# Side-chain replacements in a minibinder against pyridoxamine 5'-phosphate oxidase

The starting design was a 92-residue minibinder modelled against bacterial pyridoxamine 5'-phosphate oxidase. All structures and outcomes described here were computed, and none was measured experimentally.

Target sequence: MGEPRITSGPWDSEAIMDFLESTHIPMRLASNGASGPLVQSLWFLVEGGNLWCATQETSLLAQRITRDARVGFEIAGDHPPYRGVRGTGIATILPEDARRVLPTLIERYQGAERTHLSEWLLSRLEREVAIRIAPSTFTSWDYSGRMRS

Starting binder sequence: MTVAEKVYKRIEEEFPPYLVSKNEPPLESLAIYLDEDLITEDRVVLKAKNTKTGEIATAIFDKNGITITGEAKQRYFLEMIVNQADLEEFYL

Folding the sequences together gives this model.
Amino acid sequence: MGEPRITSGPWDSEAIMDFLESTHIPMRLASNGASGPLVQSLWFLVEGGNLWCATQETSLLAQRITRDARVGFEIAGDHPPYRGVRGTGIATILPEDARRVLPTLIERYQGAERTHLSEWLLSRLEREVAIRIAPSTFTSWDYSGRMRS
Amino acid sequence: MTVAEKVYKRIEEEFPPYLVSKNEPPLESLAIYLDEDLITEDRVVLKAKNTKTGEIATAIFDKNGITITGEAKQRYFLEMIVNQADLEEFYL
Repeated sequence: MGEPRITSGPWDSEAIMDFLESTHIPMRLASNGASGPLVQSLWFLVEGGNLWCATQETSLLAQRITRDARVGFEIAGDHPPYRGVRGTGIATILPEDARRVLPTLIERYQGAERTHLSEWLLSRLEREVAIRIAPSTFTSWDYSGRMRS
Repeated sequence: MTVAEKVYKRIEEEFPPYLVSKNEPPLESLAIYLDEDLITEDRVVLKAKNTKTGEIATAIFDKNGITITGEAKQRYFLEMIVNQADLEEFYL
């Protein structure tokens, strides 16, 4: 398996991964359905060069990925400074990894504090599956130098 | 059933009242709730509010689609609710 291809933009692989590891902006994930692509916002983390998220095993997202593993993604905020990453990749459903991925996502986006949301998400862990996205391509943009927040 | 009625039913089915309440709950740091005063047979209104800061977002579900507005962090919670209950299914 080769490295993801960077198709355009100012960032190299290290800068792209630094951005993805540091941001708490949810990933917009495009998956292929019978009516065409559907884009959803998902919490994500970076591990081993891959993007990881989680979903219920019975979710429509899991069904779409099982049928067609090709996905697109974008991580970009809607506030200055305008910058972000988008790309393509191959998604894999990994039931056993949910026990690691879901708690990590909760901590990443909610912190260590126990909340009604974190309790509810963890109560569903037995039916959660991880989604591993192996990137194929990346594009970045960075307008920070032109736009002061 | 209207799209709104399907959405309302799905939210009630998928989420316990302690997570998604009917109207704003007292004494919550993050409130996710159905705003019953604004809900009609043709429209569902779901809000997420940080009760300490007042930061709020609103999701409106009607025949034309799902419209989410407001503060970014609160909008992300509403997007999560939409995903967890597969609410976009009713528009595909």

The binder's first helix and adjoining loop lay against a helical stretch of the target. Binder Phe15, Pro16 and Leu19 gathered around target Trp120, while Tyr18 met target His116 and Glu14 formed a salt bridge with target Arg124. On the binder's second helix, Phe77 and Met80 covered target Leu117, Tyr76 rested on target Pro26, and Arg75 and Glu79 paired with opposite charges. Near the binder's C-terminus, Asp86, Glu88, Glu89 and Leu92 lay over target Leu38 and Leu60.

Each step made replacements in the binder and was compared with the baseline, the best design up to that point.

## 1. Arg75Met

Given Arg75Met, the model expected diminished binding. Arg75, on the second helix, had formed a salt bridge with target Asp78, whereas methionine found no lasting partner. Loss of the charge pair probably explained the result, and arginine was retained.

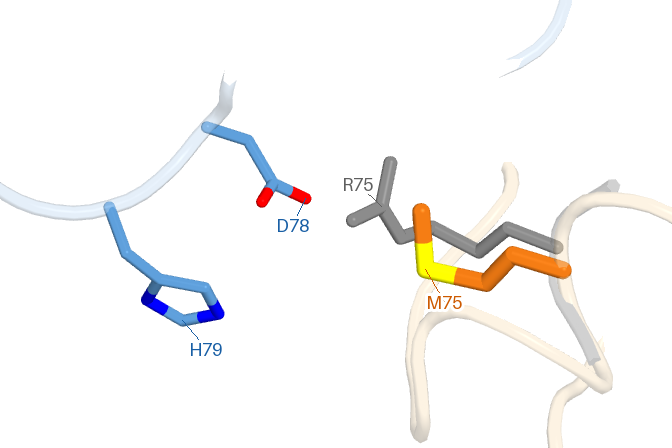
Arg75Met is shown with target Asp78 and His79, with the old side chain in gray, the new one in orange and target residues in blue. The close-ups each come from a single predicted structure, whose polar contacts are dashed; a bond that most other predictions lack is treated as absent in the text.

## 2. Tyr76Met, Asp86Val and Glu89Phe

Binding was evaluated for Tyr76Met, Asp86Val and Glu89Phe, which together were predicted to hurt it severely. Tyr76 had rested on target Pro26, and both acidic residues had touched target Leu60, with Asp86 hydrogen-bonding to its backbone. Valine's side chain could not supply that bond, but the variant could not be placed reliably on the target, and no single cause could be assigned. The baseline stood.

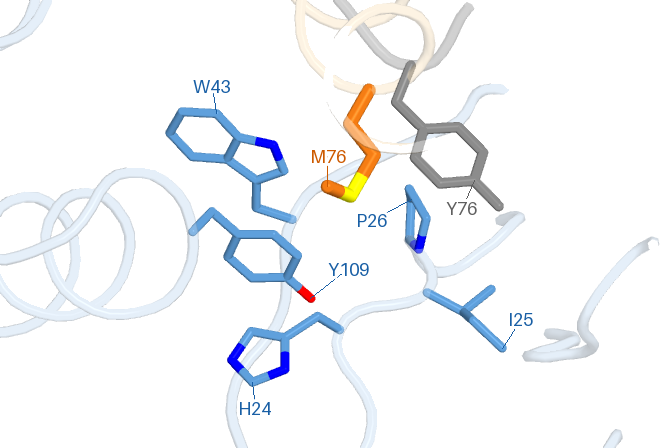
Tyr76Met is shown with target His24, Ile25, Pro26, Trp43 and Tyr109.

## 3. Tyr18Trp, Glu79Tyr and Asp86Leu

With Tyr18Trp, Glu79Tyr and Asp86Leu, the binder's predicted engagement was greatly impaired. These replacements enlarged the ring beside target His116, removed the charge paired with target Arg28, and took away the carboxylate near the backbone of target Leu60. The model settled on no dependable arrangement, and the set was dropped. As in step 2, a hydrophobic residue at binder position 86 was a plausible contributor.

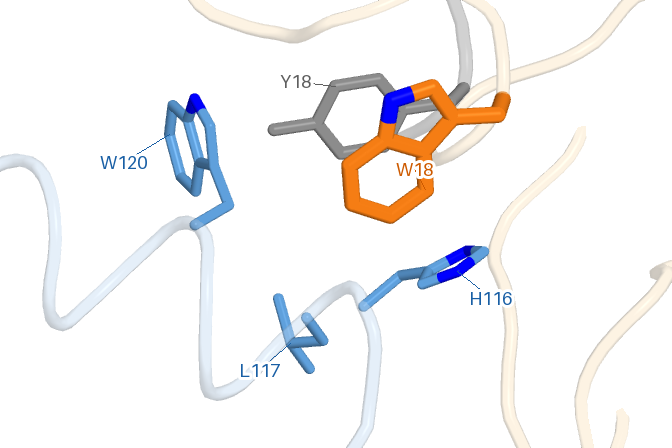
Tyr18Trp is shown with target His116, Leu117 and Trp120.

## 4. Phe15Leu, Ala31Tyr and Glu88Asp

Given Phe15Leu, Ala31Tyr and Glu88Asp, the model expected essentially unaltered binding. Leucine still met target Trp120, and the shorter acid on the third helix still reached target Leu38. Binder position 31, on the first strand, had no persistent contact before or after. Packing also appeared between binder Tyr18 and target Trp120, and between binder Gln84 and target Leu121. The set was not carried forward.

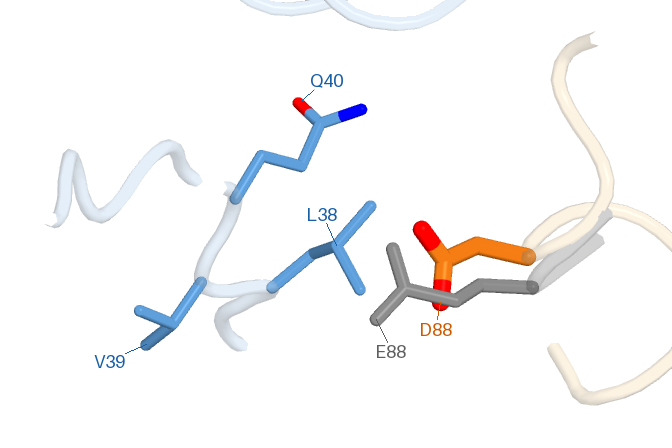
Glu88Asp is shown with target Leu38, Val39 and Gln40.

## 5. Phe77Tyr, Glu89Arg and Leu92Tyr

Binding was evaluated for Phe77Tyr, Glu89Arg and Leu92Tyr, which in the model neither helped nor hurt appreciably. The tyrosines maintained the packing against target Leu117 and Leu38, respectively, suggesting that both sites could accommodate a ring bearing a hydroxyl. Binder position 89 exchanged contact with target Leu60 for a hydrogen bond to the backbone of target Thr58. The baseline was unchanged.

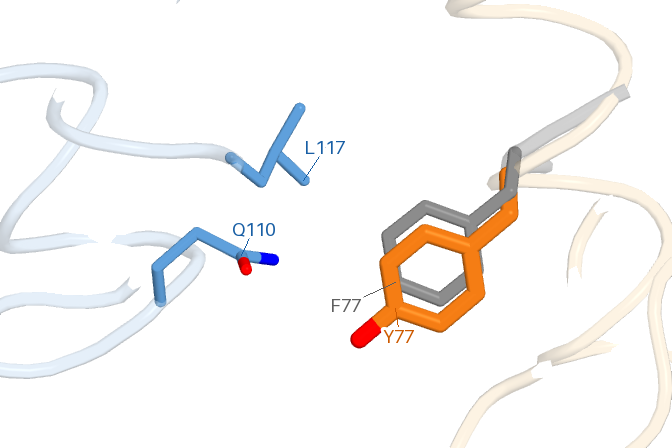
Phe77Tyr is shown with target Gln110 and Leu117.

## 6. Phe15Leu

When the binder took on Phe15Leu alone, its predicted engagement was impaired. Leucine remained against target Trp120, though perhaps it matched the flat indole less well than an aromatic ring did. The same replacement had been tolerated in step 4, so its companions there may have compensated, although the contacts did not show how. Phe15 was kept.

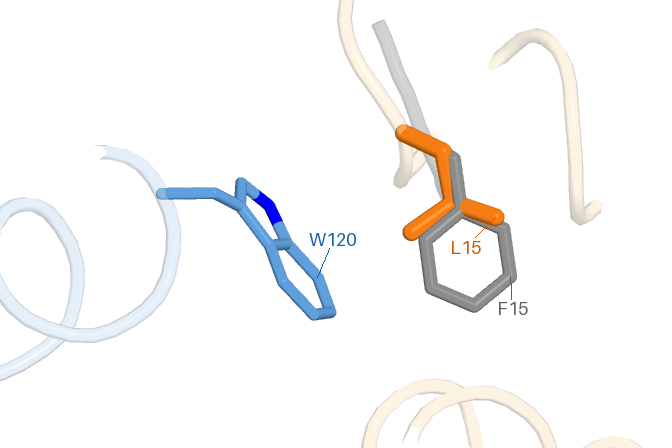
Phe15Leu is shown with target Trp120.

## 7. Glu14Met, Asp86Ile and Glu88Tyr

Given Glu14Met, Asp86Ile and Glu88Tyr, the model expected sharply diminished binding. The original acids had supplied a salt bridge to target Arg124, a hydrogen bond to target Leu60 and packing against target Leu38. The variant had no reliable bound position and was discarded. It again implicated a hydrophobic residue at binder position 86, without isolating its effect.

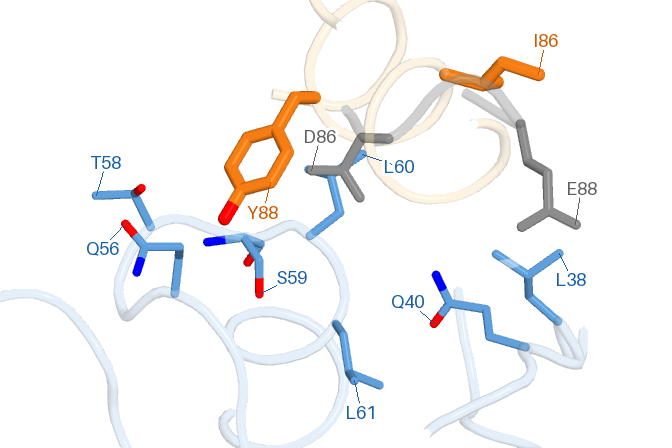
Glu88Tyr and Asp86Ile, laid onto the baseline's pose, are shown with target residues including Leu38, Gln40, Ser59 and Leu60.

## 8. Phe77Gln, Met80Trp and Glu88Val

Binding was evaluated for Phe77Gln, Met80Trp and Glu88Val, which together were predicted to hurt it. Glutamine lost the contact with target Leu117, while tryptophan spread across target Trp43, Leu117, Trp120 and Leu121, and valine stayed on target Leu38. Elsewhere, binder Asn83 lost its bond to target Ser41, and binder Leu92 left target Leu38. The bulky indole may have displaced its helix, but the replacements could not be judged separately. None was kept.

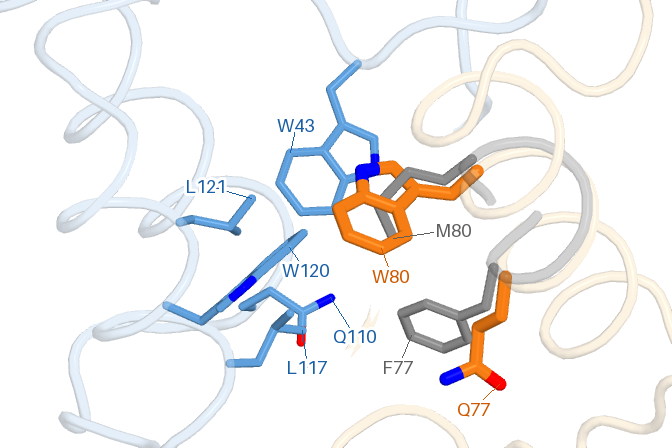
Met80Trp and Phe77Gln are shown with target Trp43, Gln110, Leu117, Trp120 and Leu121.

## 9. Asn83Ser

With Asn83Ser, the binder's modelled engagement was broadly preserved. Serine maintained the hydrogen bond from the second helix to the backbone of target Ser41, which may have been sufficient here. Its packing against target Gln40 lapsed, as did that of binder Leu92 against target Leu38. Asparagine remained in the baseline.

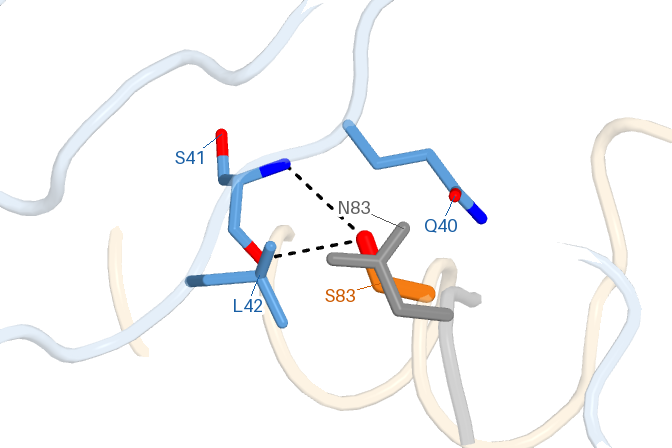
Asn83Ser is shown with target Gln40, Ser41 and Leu42.

## 10. Glu28Thr

Given Glu28Thr, the model expected much the same binding. This loop glutamate had only grazed target His116, and the shorter threonine made no consistent contact. There was apparently little to lose in this arrangement, and the replacement was not adopted.

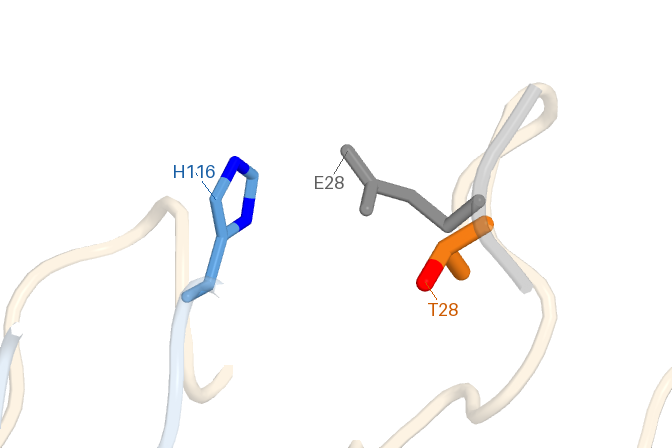
Glu28Thr is shown with target His116.

## 11. Pro16Gly

Binding was evaluated for Pro16Gly, which was predicted to help it greatly. Proline, in the first helix, had leaned on target Trp120, whereas glycine had no stable contact of its own. Binder Glu14, however, gained a backbone hydrogen bond to that tryptophan, and binder Tyr18 settled against target Glu119 and Trp120. Binder Leu19 withdrew from target Leu117 and Trp120, and binder Glu79 lost its hydrogen bond to target Ser41.

Proline restricts the backbone and glycine frees it, so the replacement probably allowed neighbouring residues to fit better around the indole. This variant became the baseline, with contacts that also differed elsewhere along the interface.

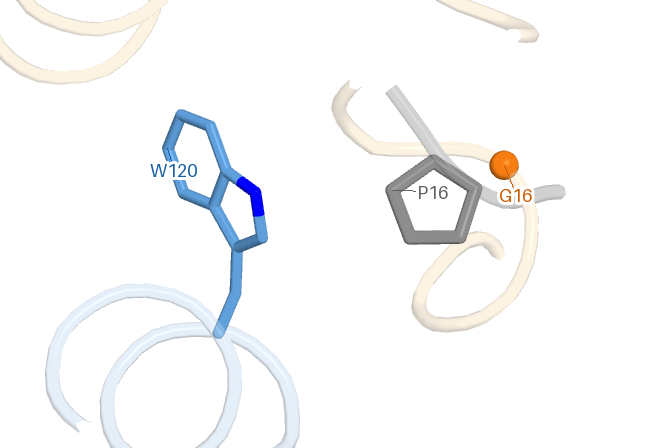
Pro16Gly is shown with target Trp120.

## 12. Tyr76Val

When the new baseline took on Tyr76Val, its predicted engagement was impaired. Tyrosine had stretched across target His24, Ile25 and Pro26. Valine kept the backbone hydrogen bond to target Trp43 and touched target Pro26 and Tyr109, but missed the rest of that loop. A small branched side chain seemed unable to replace the ring's broad surface, and Tyr76 stayed.

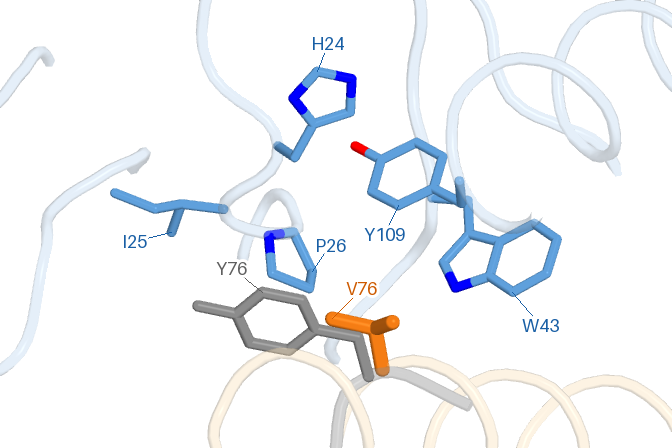
Tyr76Val is shown with target His24, Ile25, Pro26, Trp43 and Tyr109.

## 13. Asn83Asp

Given Asn83Asp, the model expected weaker binding. Aspartate remained against target Leu42 and added a hydrogen bond to target Gln40, but binder Asp86 lost its hold on target Ser59 and Leu60. The new negative charge may have repelled Asp86 and unsettled its loop. The replacement was rejected.

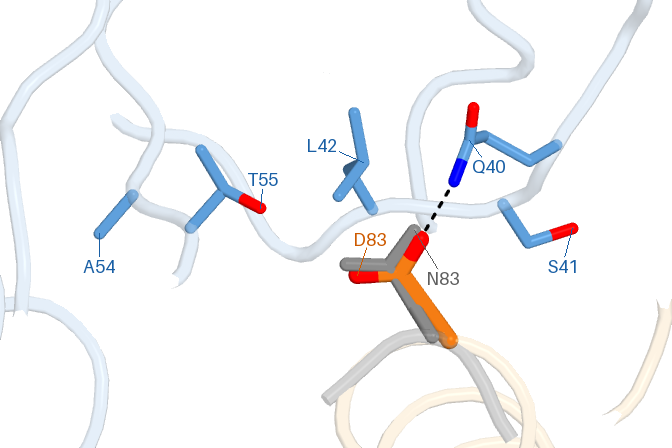
Asn83Asp is shown with target Gln40, Ser41, Leu42, Ala54 and Thr55.

## 14. Glu79His

Binding was evaluated for Glu79His, which was predicted to make little difference. Histidine stayed against target Ser41 but gave up the salt bridge to target Arg28, and binder Asp86 lost its packing against target Leu60. This charge pair appeared more dispensable than the one removed in step 1. The baseline kept Glu79.

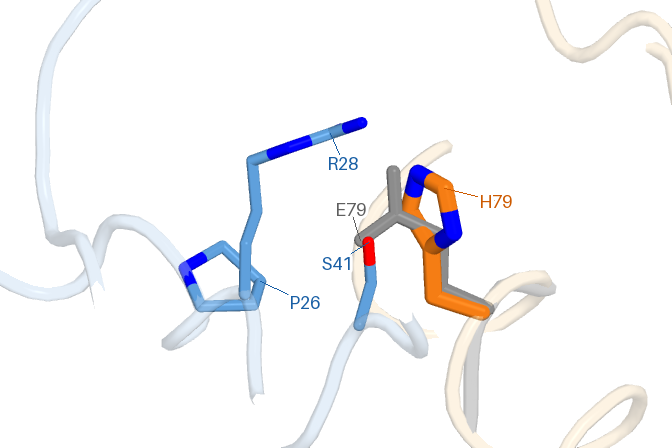
Glu79His is shown with target Pro26, Arg28 and Ser41.

## 15. Leu92Arg

With Leu92Arg, the binder's computed engagement was severely impaired. The terminal leucine had covered target Leu38 and Leu60. Arginine retained only the latter and brought its positive charge close to target Arg64, while binder Glu88 parted from target Gln40. Lost hydrophobic contact and charge repulsion probably both contributed, and leucine was retained.

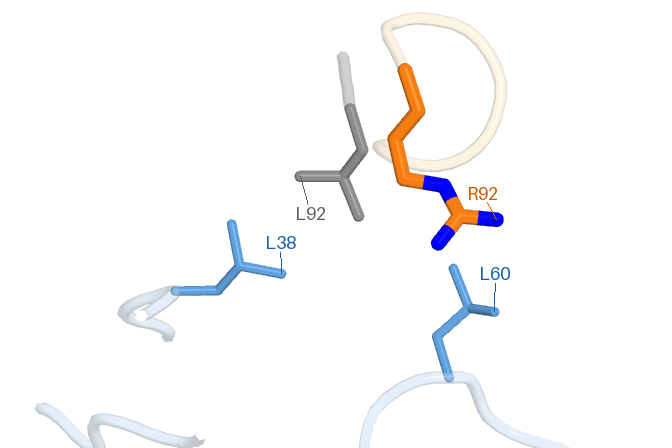
Leu92Arg is shown with target Leu38 and Leu60.

## 16. Glu28Gly, Phe77Ala and Glu79Phe

Given Glu28Gly, Phe77Ala and Glu79Phe, the model expected roughly unaltered binding. In this baseline, Glu28 had touched target Thr115 and hydrogen-bonded to target His116, while Phe77 had lain against target Trp43, Gln110 and Leu117. Glycine merely brushed target Glu113 and Arg114, and alanine scarcely reached the ring's former partners. Phe79 rested on target Ser41 without the salt bridge.

Binder Leu27 gained packing against target Arg114 and Thr115 and a backbone hydrogen bond to target His116, possibly offsetting these losses. The baseline was not replaced.

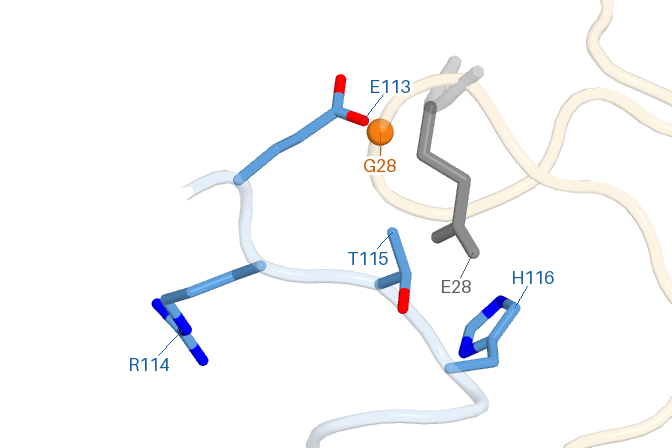
Glu28Gly is shown with target Glu113, Arg114, Thr115 and His116.

## 17. Glu28Gly, Phe77Ala and Met80Ala

Binding was evaluated for Glu28Gly, Phe77Ala and Met80Ala, which together were predicted to help it. Gly28 and Ala77 again made only glancing contacts, and binder Leu27 again engaged target Arg114 to His116. Ala80 kept methionine's contact with target Trp43 but no longer reached target Leu121.

Smaller side chains may have let the second helix sit more comfortably, consistent with the poorer result for the set containing Trp80. Because this variant also differed from that of step 16 in retaining Glu79, Met80Ala could not take sole credit. All three replacements were carried forward.

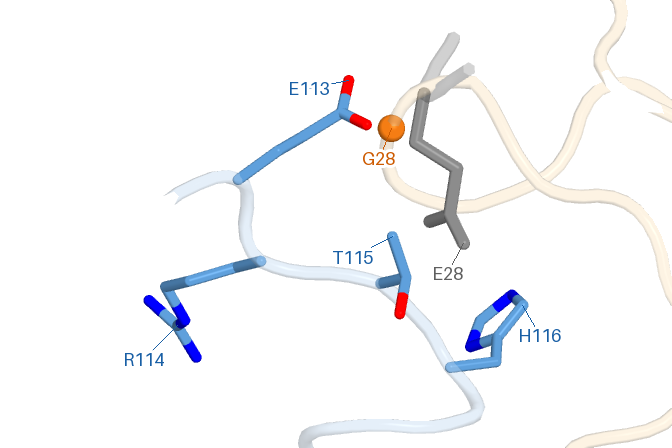
Glu28Gly is shown beside target Glu113, Arg114, Thr115 and His116.

## The final design and the target's preferences

The best design combined Pro16Gly, Glu28Gly, Phe77Ala and Met80Ala. Its interface was modelled with confidence, and its predicted binding was far better than that of the starting design.

Final binder sequence: MTVAEKVYKRIEEEFGPYLVSKNEPPLGSLAIYLDEDLITEDRVVLKAKNTKTGEIATAIFDKNGITITGEAKQRYALEAIVNQADLEEFYL

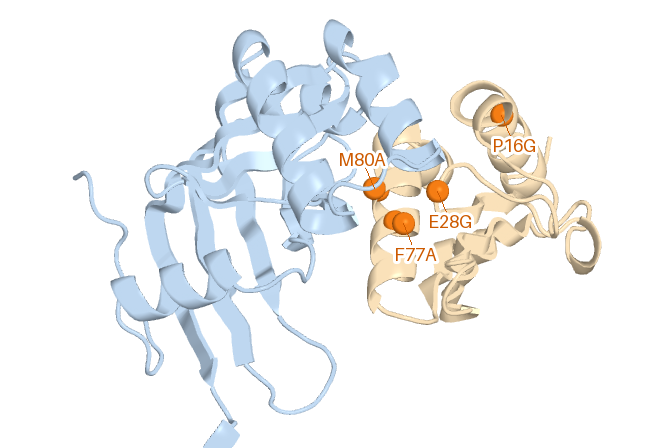
The final complex is shown with the target in pale blue, the binder in pale orange and side chains that differ from the start as orange spheres.

The predictions favored aromatic and hydrophobic cover around target Trp120, supplied by binder Phe15, Tyr18 and Ile81, with Glu14 and Gln84 making polar contacts to target Arg124. They also favored a broad ring at binder position 76 over target His24 to Pro26, and a hydrophobic residue at position 92 over target Leu38 and Leu60. Arginine was preferred to methionine at binder position 75, and a neutral polar side chain to an acid at 83, whereas 79 tolerated losing its charge.

Elsewhere the predictions favored small binder residues: glycine at 16 and, as a group, glycine at 28 with alanines at 77 and 80. These appeared to let neighbours such as Tyr18 and Leu27 engage more fully. The model disfavored shrinking Phe15 or Tyr76 alone and placing a positive charge near target Arg64. Every set that made binder Asp86 hydrophobic also fared far worse, which argued for keeping a hydrogen-bond acceptor beside the backbone of target Leu60, although position 86 was never varied alone.